Side-chain replacements in a minibinder against a cupin domain protein

The target is a cupin domain-containing protein from Alphaproteobacteria, and the sequence used here may represent a single domain of it. The binding site combines a short stretch of strand, one face of a helix and several loops, some of them rich in proline.

Target sequence: MTPSITLTPASDIDTLWVIRDRVRFSGQLGGTQAVMLEVEVPPGATVPVHRHVSPELYRVLSGEVVFTTLVDGLERQMTGRAGDVLDVPSGAPHGYANNSGRPAEMLVVVDRTMAAFFRDLGTTVAAEGPPSEAELARVGEACARHGISFCATSDAPTA

Starting design, a minibinder of 63 residues: NEEEKKKRKEAAWFLLLLGHRYIGYELRKAIKKGNSDDSLKKIKKILEAIKRLKKKYMPIINE

Predicted structure:
Amino acid sequence: MTPSITLTPASDIDTLWVIRDRVRFSGQLGGTQAVMLEVEVPPGATVPVHRHVSPELYRVLSGEVVFTTLVDGLERQMTGRAGDVLDVPSGAPHGYANNSGRPAEMLVVVDRTMAAFFRDLGTTVAAEGPPSEAELARVGEACARHGISFCATSDAPTA
Amino acid sequence: NEEEKKKRKEAAWFLLLLGHRYIGYELRKAIKKGNSDDSLKKIKKILEAIKRLKKKYMPIINE
Repeated sequence: MTPSITLTPASDIDTLWVIRDRVRFSGQLGGTQAVMLEVEVPPGATVPVHRHVSPELYRVLSGEVVFTTLVDGLERQMTGRAGDVLDVPSGAPHGYANNSGRPAEMLVVVDRTMAAFFRDLGTTVAAEGPPSEAELARVGEACARHGISFCATSDAPTA
Repeated sequence: NEEEKKKRKEAAWFLLLLGHRYIGYELRKAIKKGNSDDSLKKIKKILEAIKRLKKKYMPIINE
């Protein structure tokens, strides 16, 4: 049996919002665990430092994203700009923020486990404004279901 | 047990920080738009959201 190729129109690509990021599930590399995502990170969007078994690979396509990791318990930040690549090995603490006034776009490669997490947390309607308590609880519950570990950092808000 | 208590505090830290960063961004946007009646109403709602977030998670963090 000769394998065939498939072209998927852009209009057929699933789009979900994960917290405030727009995530397009662009494709899956057949025969592997690799899933390709296109992620738009709006101004002000953030993900605090966390870790998980699934590795991730980020390529910044446009705009700026500040990535955060932990080295010996201390935060270390790196600014990603168009063309830059961030490699997140299994278990590596990581987070990011778009501190600019404009959207950033990233190509992100994850495994099927992480893609399932994004689909579980993702919504079909974009949200705006501050997250509600129910939304935050939902984030925490999804992270627990999918093995996302949280990292306490020195910049947690004080009372 | 202590391991569960640590995980609960870490989850509270993550959620507080996540919420606080988004609320802080919305506050800065609302302040930048100026002192219209609509902007002031948004600022008040945003400040109430910060208060509720801290009330929910700070006790857990401080256990």

All structures and changes in binding described here come from computational prediction, and none is a laboratory measurement. The starting design meets the target mainly through its first helix, which lies against the target strand around Thr46, the target helix from Leu136 to Gly140, and loop residues including Pro48, Pro130 and Phe150. Each trial is made on the working design, meaning the best variant so far, and is compared with it.

Trial 1 makes the replacement L16K in the binder's first helix, where Leu16 rests against target Pro157. The change is predicted to be deleterious, and the model cannot place the variant on the target with confidence. A proline ring offers a nonpolar surface, which leucine probably covers better than a flexible, charged lysine does.

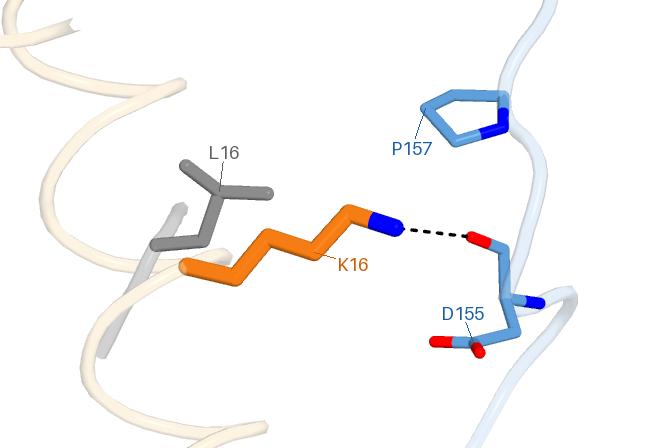
Replacement L16K with target Asp155 and Pro157, showing the old side chain in gray, the new one in orange and target residues in blue. Throughout, dashed lines are the polar contacts of just the one model drawn; the discussion ignores those that don't recur across predictions.

In trial 2, G19T adds a side chain where binder Gly19 only grazes target Leu136. Predicted affinity decreases sharply, and no reliable complex emerges. The helix may pass too close to the target here to admit a branched side chain, so a glycine with little contact need not mark free space.

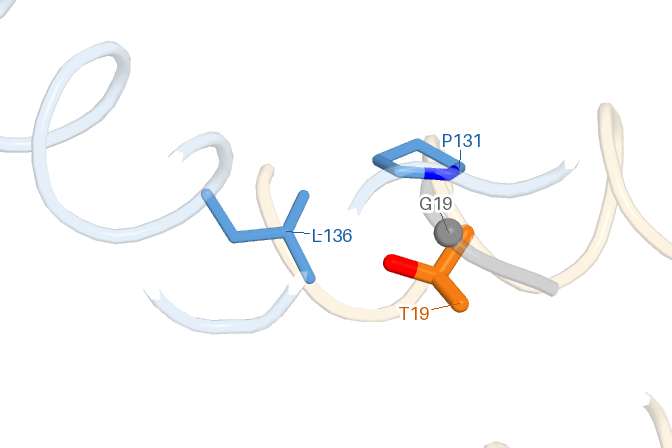
Replacement G19T with target Pro131 and Leu136.

Trial 3 tests R21A. Binder Arg21 lies along target Thr46 and forms a hydrogen bond with it. By the model, the variant is much less likely to bind, and its position on the target is uncertain. Alanine has neither the reach nor the polar group of arginine, so the likely cost is the loss of an attachment to the target strand.

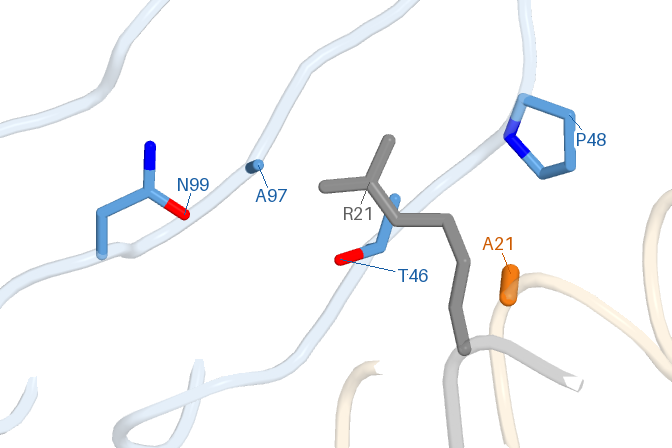
Replacement R21A with target Thr46, Pro48, Ala97 and Asn99.

Trial 4 introduces L15F at a binder leucine that sits against Val139 and Gly140 of the target helix. The result is far inferior by the score, with no dependable binding geometry. Because glycine lets a neighboring helix approach closely, there may be too little room for a rigid aromatic ring.

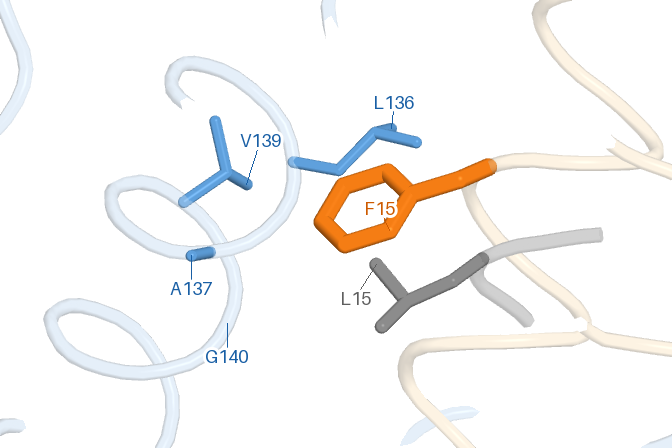
Replacement L15F with target Leu136, Ala137, Val139 and Gly140.

Binder Glu26 lies against the target loop at Gly129 and Pro130, and trial 5 changes it with E26M. This is predicted to be deleterious. The modelled complex is too uncertain to show what methionine touches, so the contacts offer no explanation.

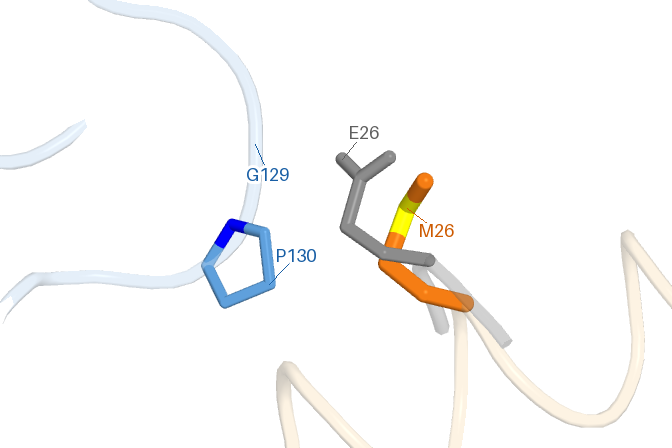
Replacement E26M with target Gly129 and Pro130.

Trial 6 combines F14L and I23K. Binder Phe14 contacts target Pro48 and Phe150, while binder Ile23 contacts target Pro130. Predicted affinity decreases greatly, and the model finds no convincing placement. Leucine may fill the space between the target rings less well, and lysine brings charge to a nonpolar contact, but the two effects cannot be separated.

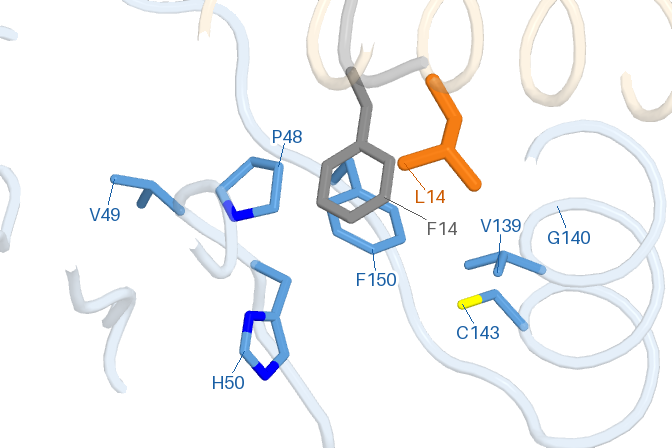
Replacement F14L with nearby target residues, including Pro48, Val139 and Phe150.

In trial 7, L18M alters the center of the interface, where binder Leu18 nestles among target Ile19, Thr46, Pro48, Leu136 and Val139. The replacement is predicted to be strongly deleterious and yields no trustworthy complex. Methionine is also hydrophobic and similar in size, which suggests that this pocket depends on the branched shape of leucine.

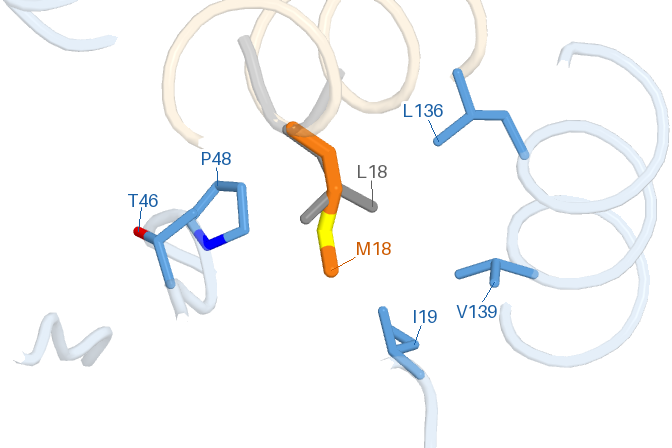
Replacement L18M with target Ile19, Thr46, Pro48, Leu136 and Val139.

Trial 8 makes the replacement L17E at the adjacent binder leucine, which touches target Pro48. The model rates this variant far less likely to bind and leaves its orientation unresolved. A carboxylate pressed against proline would probably give up water without gaining a polar partner.

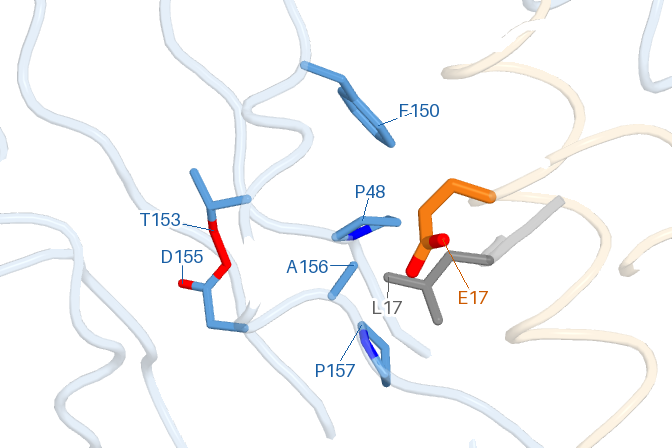
Replacement L17E with nearby target residues, including Pro48, Phe150 and Asp155.

Trial 9 returns to binder Leu18, in its pocket between target Pro48 and the target helix, with L18F. The variant is markedly inferior by the score, and its contacts cannot be assigned reliably. Phenylalanine may simply be too bulky. Taken with the methionine result, this implies that hydrophobicity alone does not satisfy the pocket.

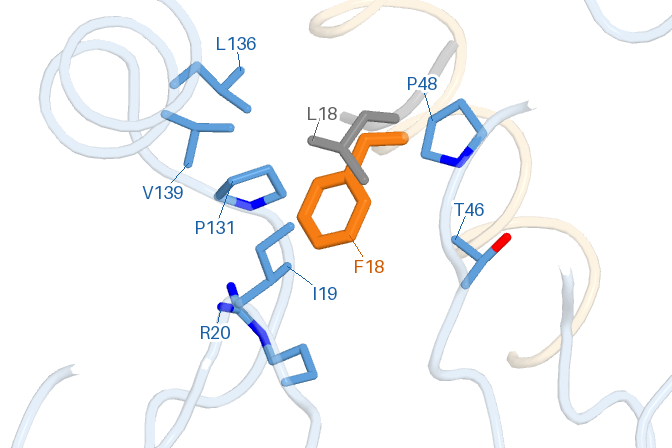
Replacement L18F with nearby target residues, including Ile19, Pro48, Leu136 and Val139.

Trial 10 pairs F14H with R21F, changing the binder ring that meets target Pro48 and Phe150 and the arginine that bonds to target Thr46. A large decrease in predicted affinity follows, without a credible bound structure. Histidine is more polar than the ring it replaces, and phenylalanine cannot supply the arginine's hydrogen bond, so either or both could be responsible. The starting sequence remains the working design.

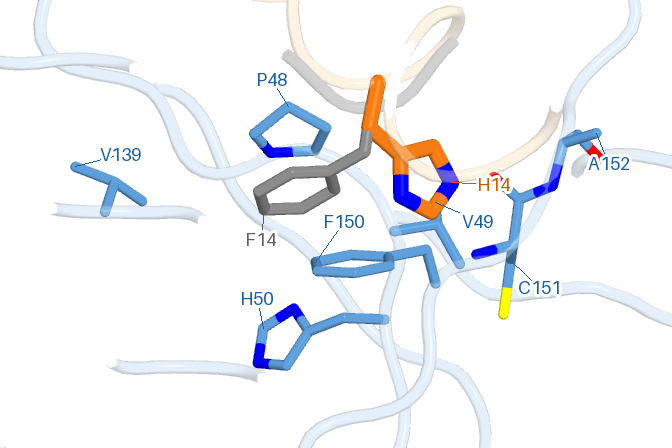
Replacement F14H, superimposed on the earlier design's pose, with target residues including Pro48, His50 and Phe150.

Trial 11 introduces A49M in the binder's second helix, where Ala49 has no consistent contact with the target. Predicted affinity increases greatly, and the variant becomes the working design. Met49 reaches target Pro130, and binder Tyr22 now touches the same proline, although binder Trp13 loses contact with target Ala156. The long nonpolar side chain probably spans a gap that alanine cannot, allowing both helices to enclose the target loop.

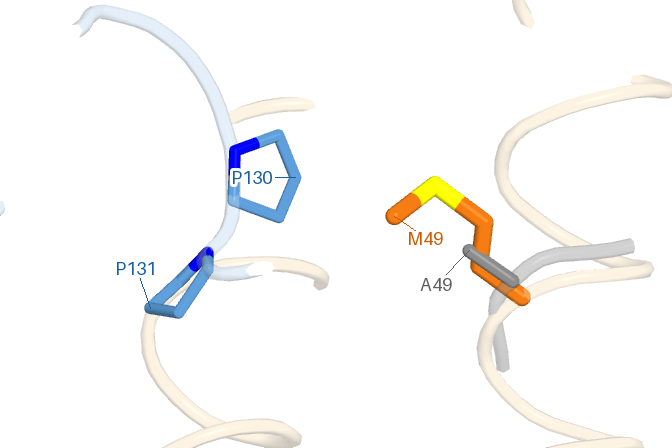
Replacement A49M with target Pro130 and Pro131.

In trial 12, A11L and I23A are made together. Binder Ala11 touches target Phe150, and binder Ile23 touches target Pro130. The pair is predicted to be beneficial, and both replacements are carried forward. Leu11 keeps the Phe150 contact and extends to target Gly140, while Ala23 still meets Pro130. Elsewhere, binder Trp13 regains target Ala156 and binder Arg21 adds target Pro48. Fuller packing at position 11 is a plausible cause, as is reduced crowding near Pro130, but neither replacement is tested alone.

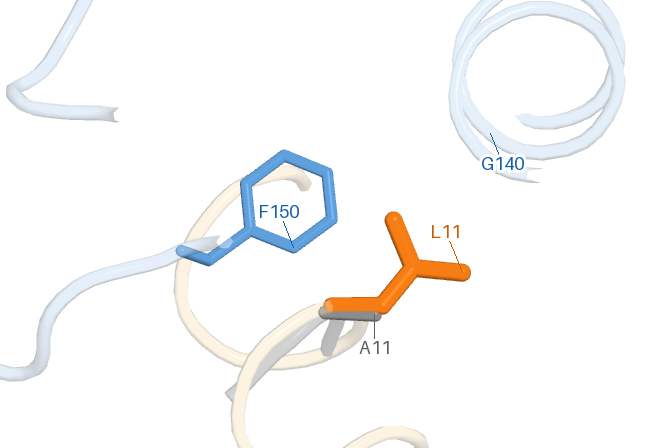
Replacement A11L with target Gly140 and Phe150.

Trial 13 tests M58L in the second helix. In the working design, Met58 makes only glancing contact with target Pro157. The change is predicted to be neutral and is not retained. Leucine brushes the same proline just as lightly, consistent with a peripheral position where either side chain contributes little.

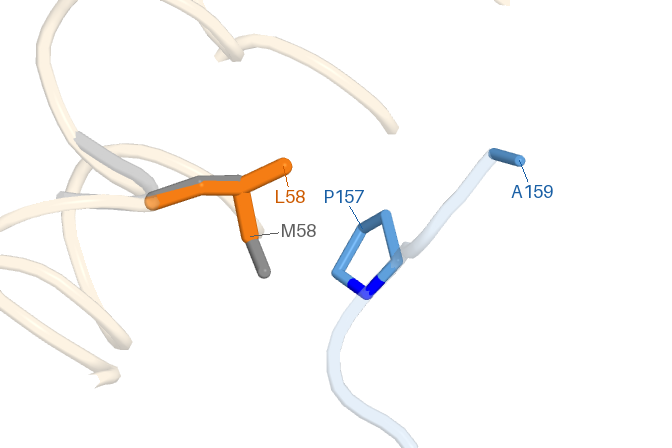
Replacement M58L with target Pro157 and Ala159.

Trial 14 applies E26M to the present working design, in which Glu26 still lies against target Gly129 and Pro130. The variant is inferior by the score and is set aside. Methionine keeps the loop contacts, but binder Arg21 loses target Pro48, and binder Tyr22 loses its hydrogen bond to the backbone of target Thr46. The replacement may shift how the helix sits against the strand. Glutamate is thus preferred in both backgrounds tested.

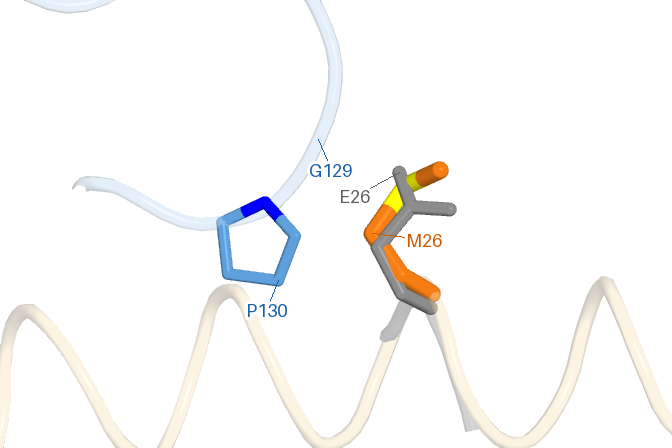
Replacement E26M in the current background, with target Gly129 and Pro130.

Binder Glu10 rests on target Phe150 in the working design, and trial 15 changes it with E10F. By the model, binding becomes much less likely, so glutamate stays. No well-defined complex is obtained. Placing one aromatic ring beside another might seem favorable, and the available contacts do not explain the result.

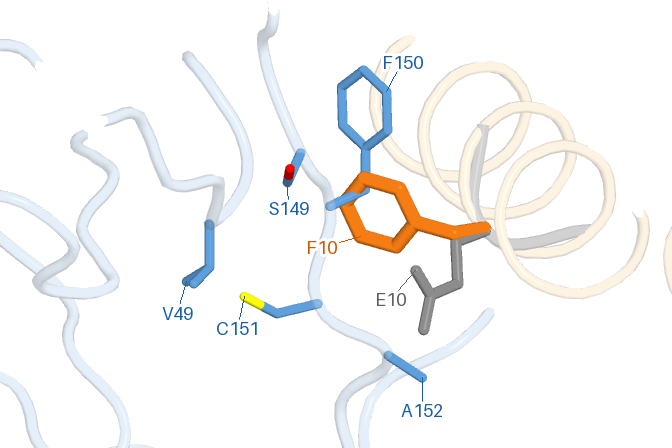
Replacement E10F, superimposed on the earlier design's pose, with target residues including Ser149, Phe150 and Cys151.

Trial 16 makes the replacement L15I, exchanging the binder leucine on target Val139 and Gly140 for its isomer. This is predicted to be strongly deleterious, and the working design is unchanged. Ile15 contacts target Leu136 and Ala137 instead, and the surrounding interface rearranges. Binder Glu10 gains a hydrogen bond to the backbone of target Phe150, binder Phe14 gains target Val139, and binder Leu11 trades target Phe150 for Glu141. Meanwhile, binder Leu18 and Ala23 lose target Ile19 and Pro130, respectively. Branching next to the backbone probably alters how the helices fit together. As with L15F, shape appears to matter more than nonpolar character.

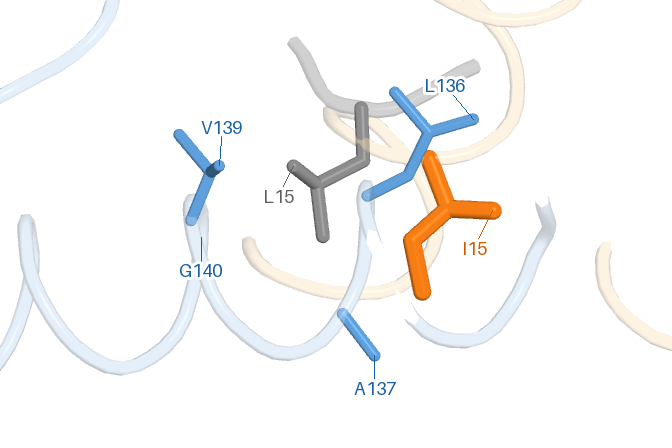
Replacement L15I with target Leu136, Ala137, Val139 and Gly140.

Trial 17 introduces L53Y in the second helix, where binder Leu53 only skims target Glu133 and Leu136. The variant is superior by the score and becomes the working design. Tyr53 lies against Leu136 and forms a hydrogen bond with the backbone of target Pro131. Binder Tyr57 also gains contact with Leu136, while binder Leu18 loses target Thr46 and binder Tyr22 loses target Pro130. Tyrosine probably suits this junction of loop and helix because its ring covers nonpolar surface while its hydroxyl reaches an exposed carbonyl.

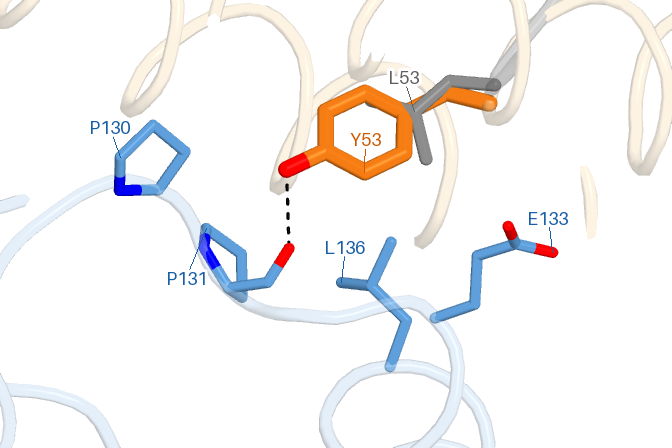
Replacement L53Y with target Pro130, Pro131, Glu133 and Leu136.

The best design of the series carries A11L, I23A, A49M and L53Y. By the model, it is far more likely to bind than the starting design, and its interface is predicted with confidence.

Final design: NEEEKKKRKELAWFLLLLGHRYAGYELRKAIKKGNSDDSLKKIKKILEMIKRYKKKYMPIINE

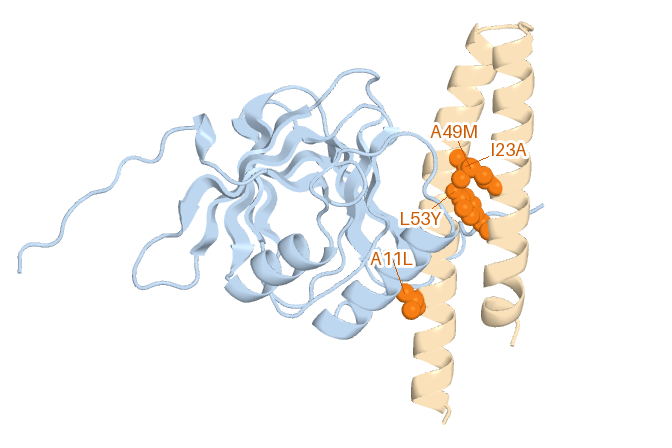
The final complex, with the target in pale blue, the binder in pale orange and the side chains that differ from the starting design as orange spheres.

For this target, the predictions favor a closely fitted nonpolar face on the binder's first helix. Its center is Leu18, in the pocket formed by target Ile19, Pro48, Leu136 and Val139, together with Leu15 against the target helix and a compact Gly19 beside them. Binder Leu16 and Leu17 cover target Pro157 and Pro48. Binder Leu11 and Phe14 meet target Phe150, and alanine suffices at position 23, although the evidence for these positions comes only from paired replacements. Polar groups border this face, with binder Arg21 and Tyr22 hydrogen bonding to target Thr46, and glutamate is preferred over the nonpolar alternatives tested at positions 10 and 26. On the second helix, the predictions favor side chains long enough to reach the target loop at Pro130 and Pro131, namely methionine at position 49 and tyrosine at position 53.

The predictions argue against reshaping binder Leu15 or Leu18, even with similar hydrophobic residues, and against placing charge at positions 16 and 17, a branched side chain at position 19 or alanine at position 21. They favor keeping the fitted core intact and extending the interface at its edges, where a longer side chain can reach nonpolar surface or backbone on the target.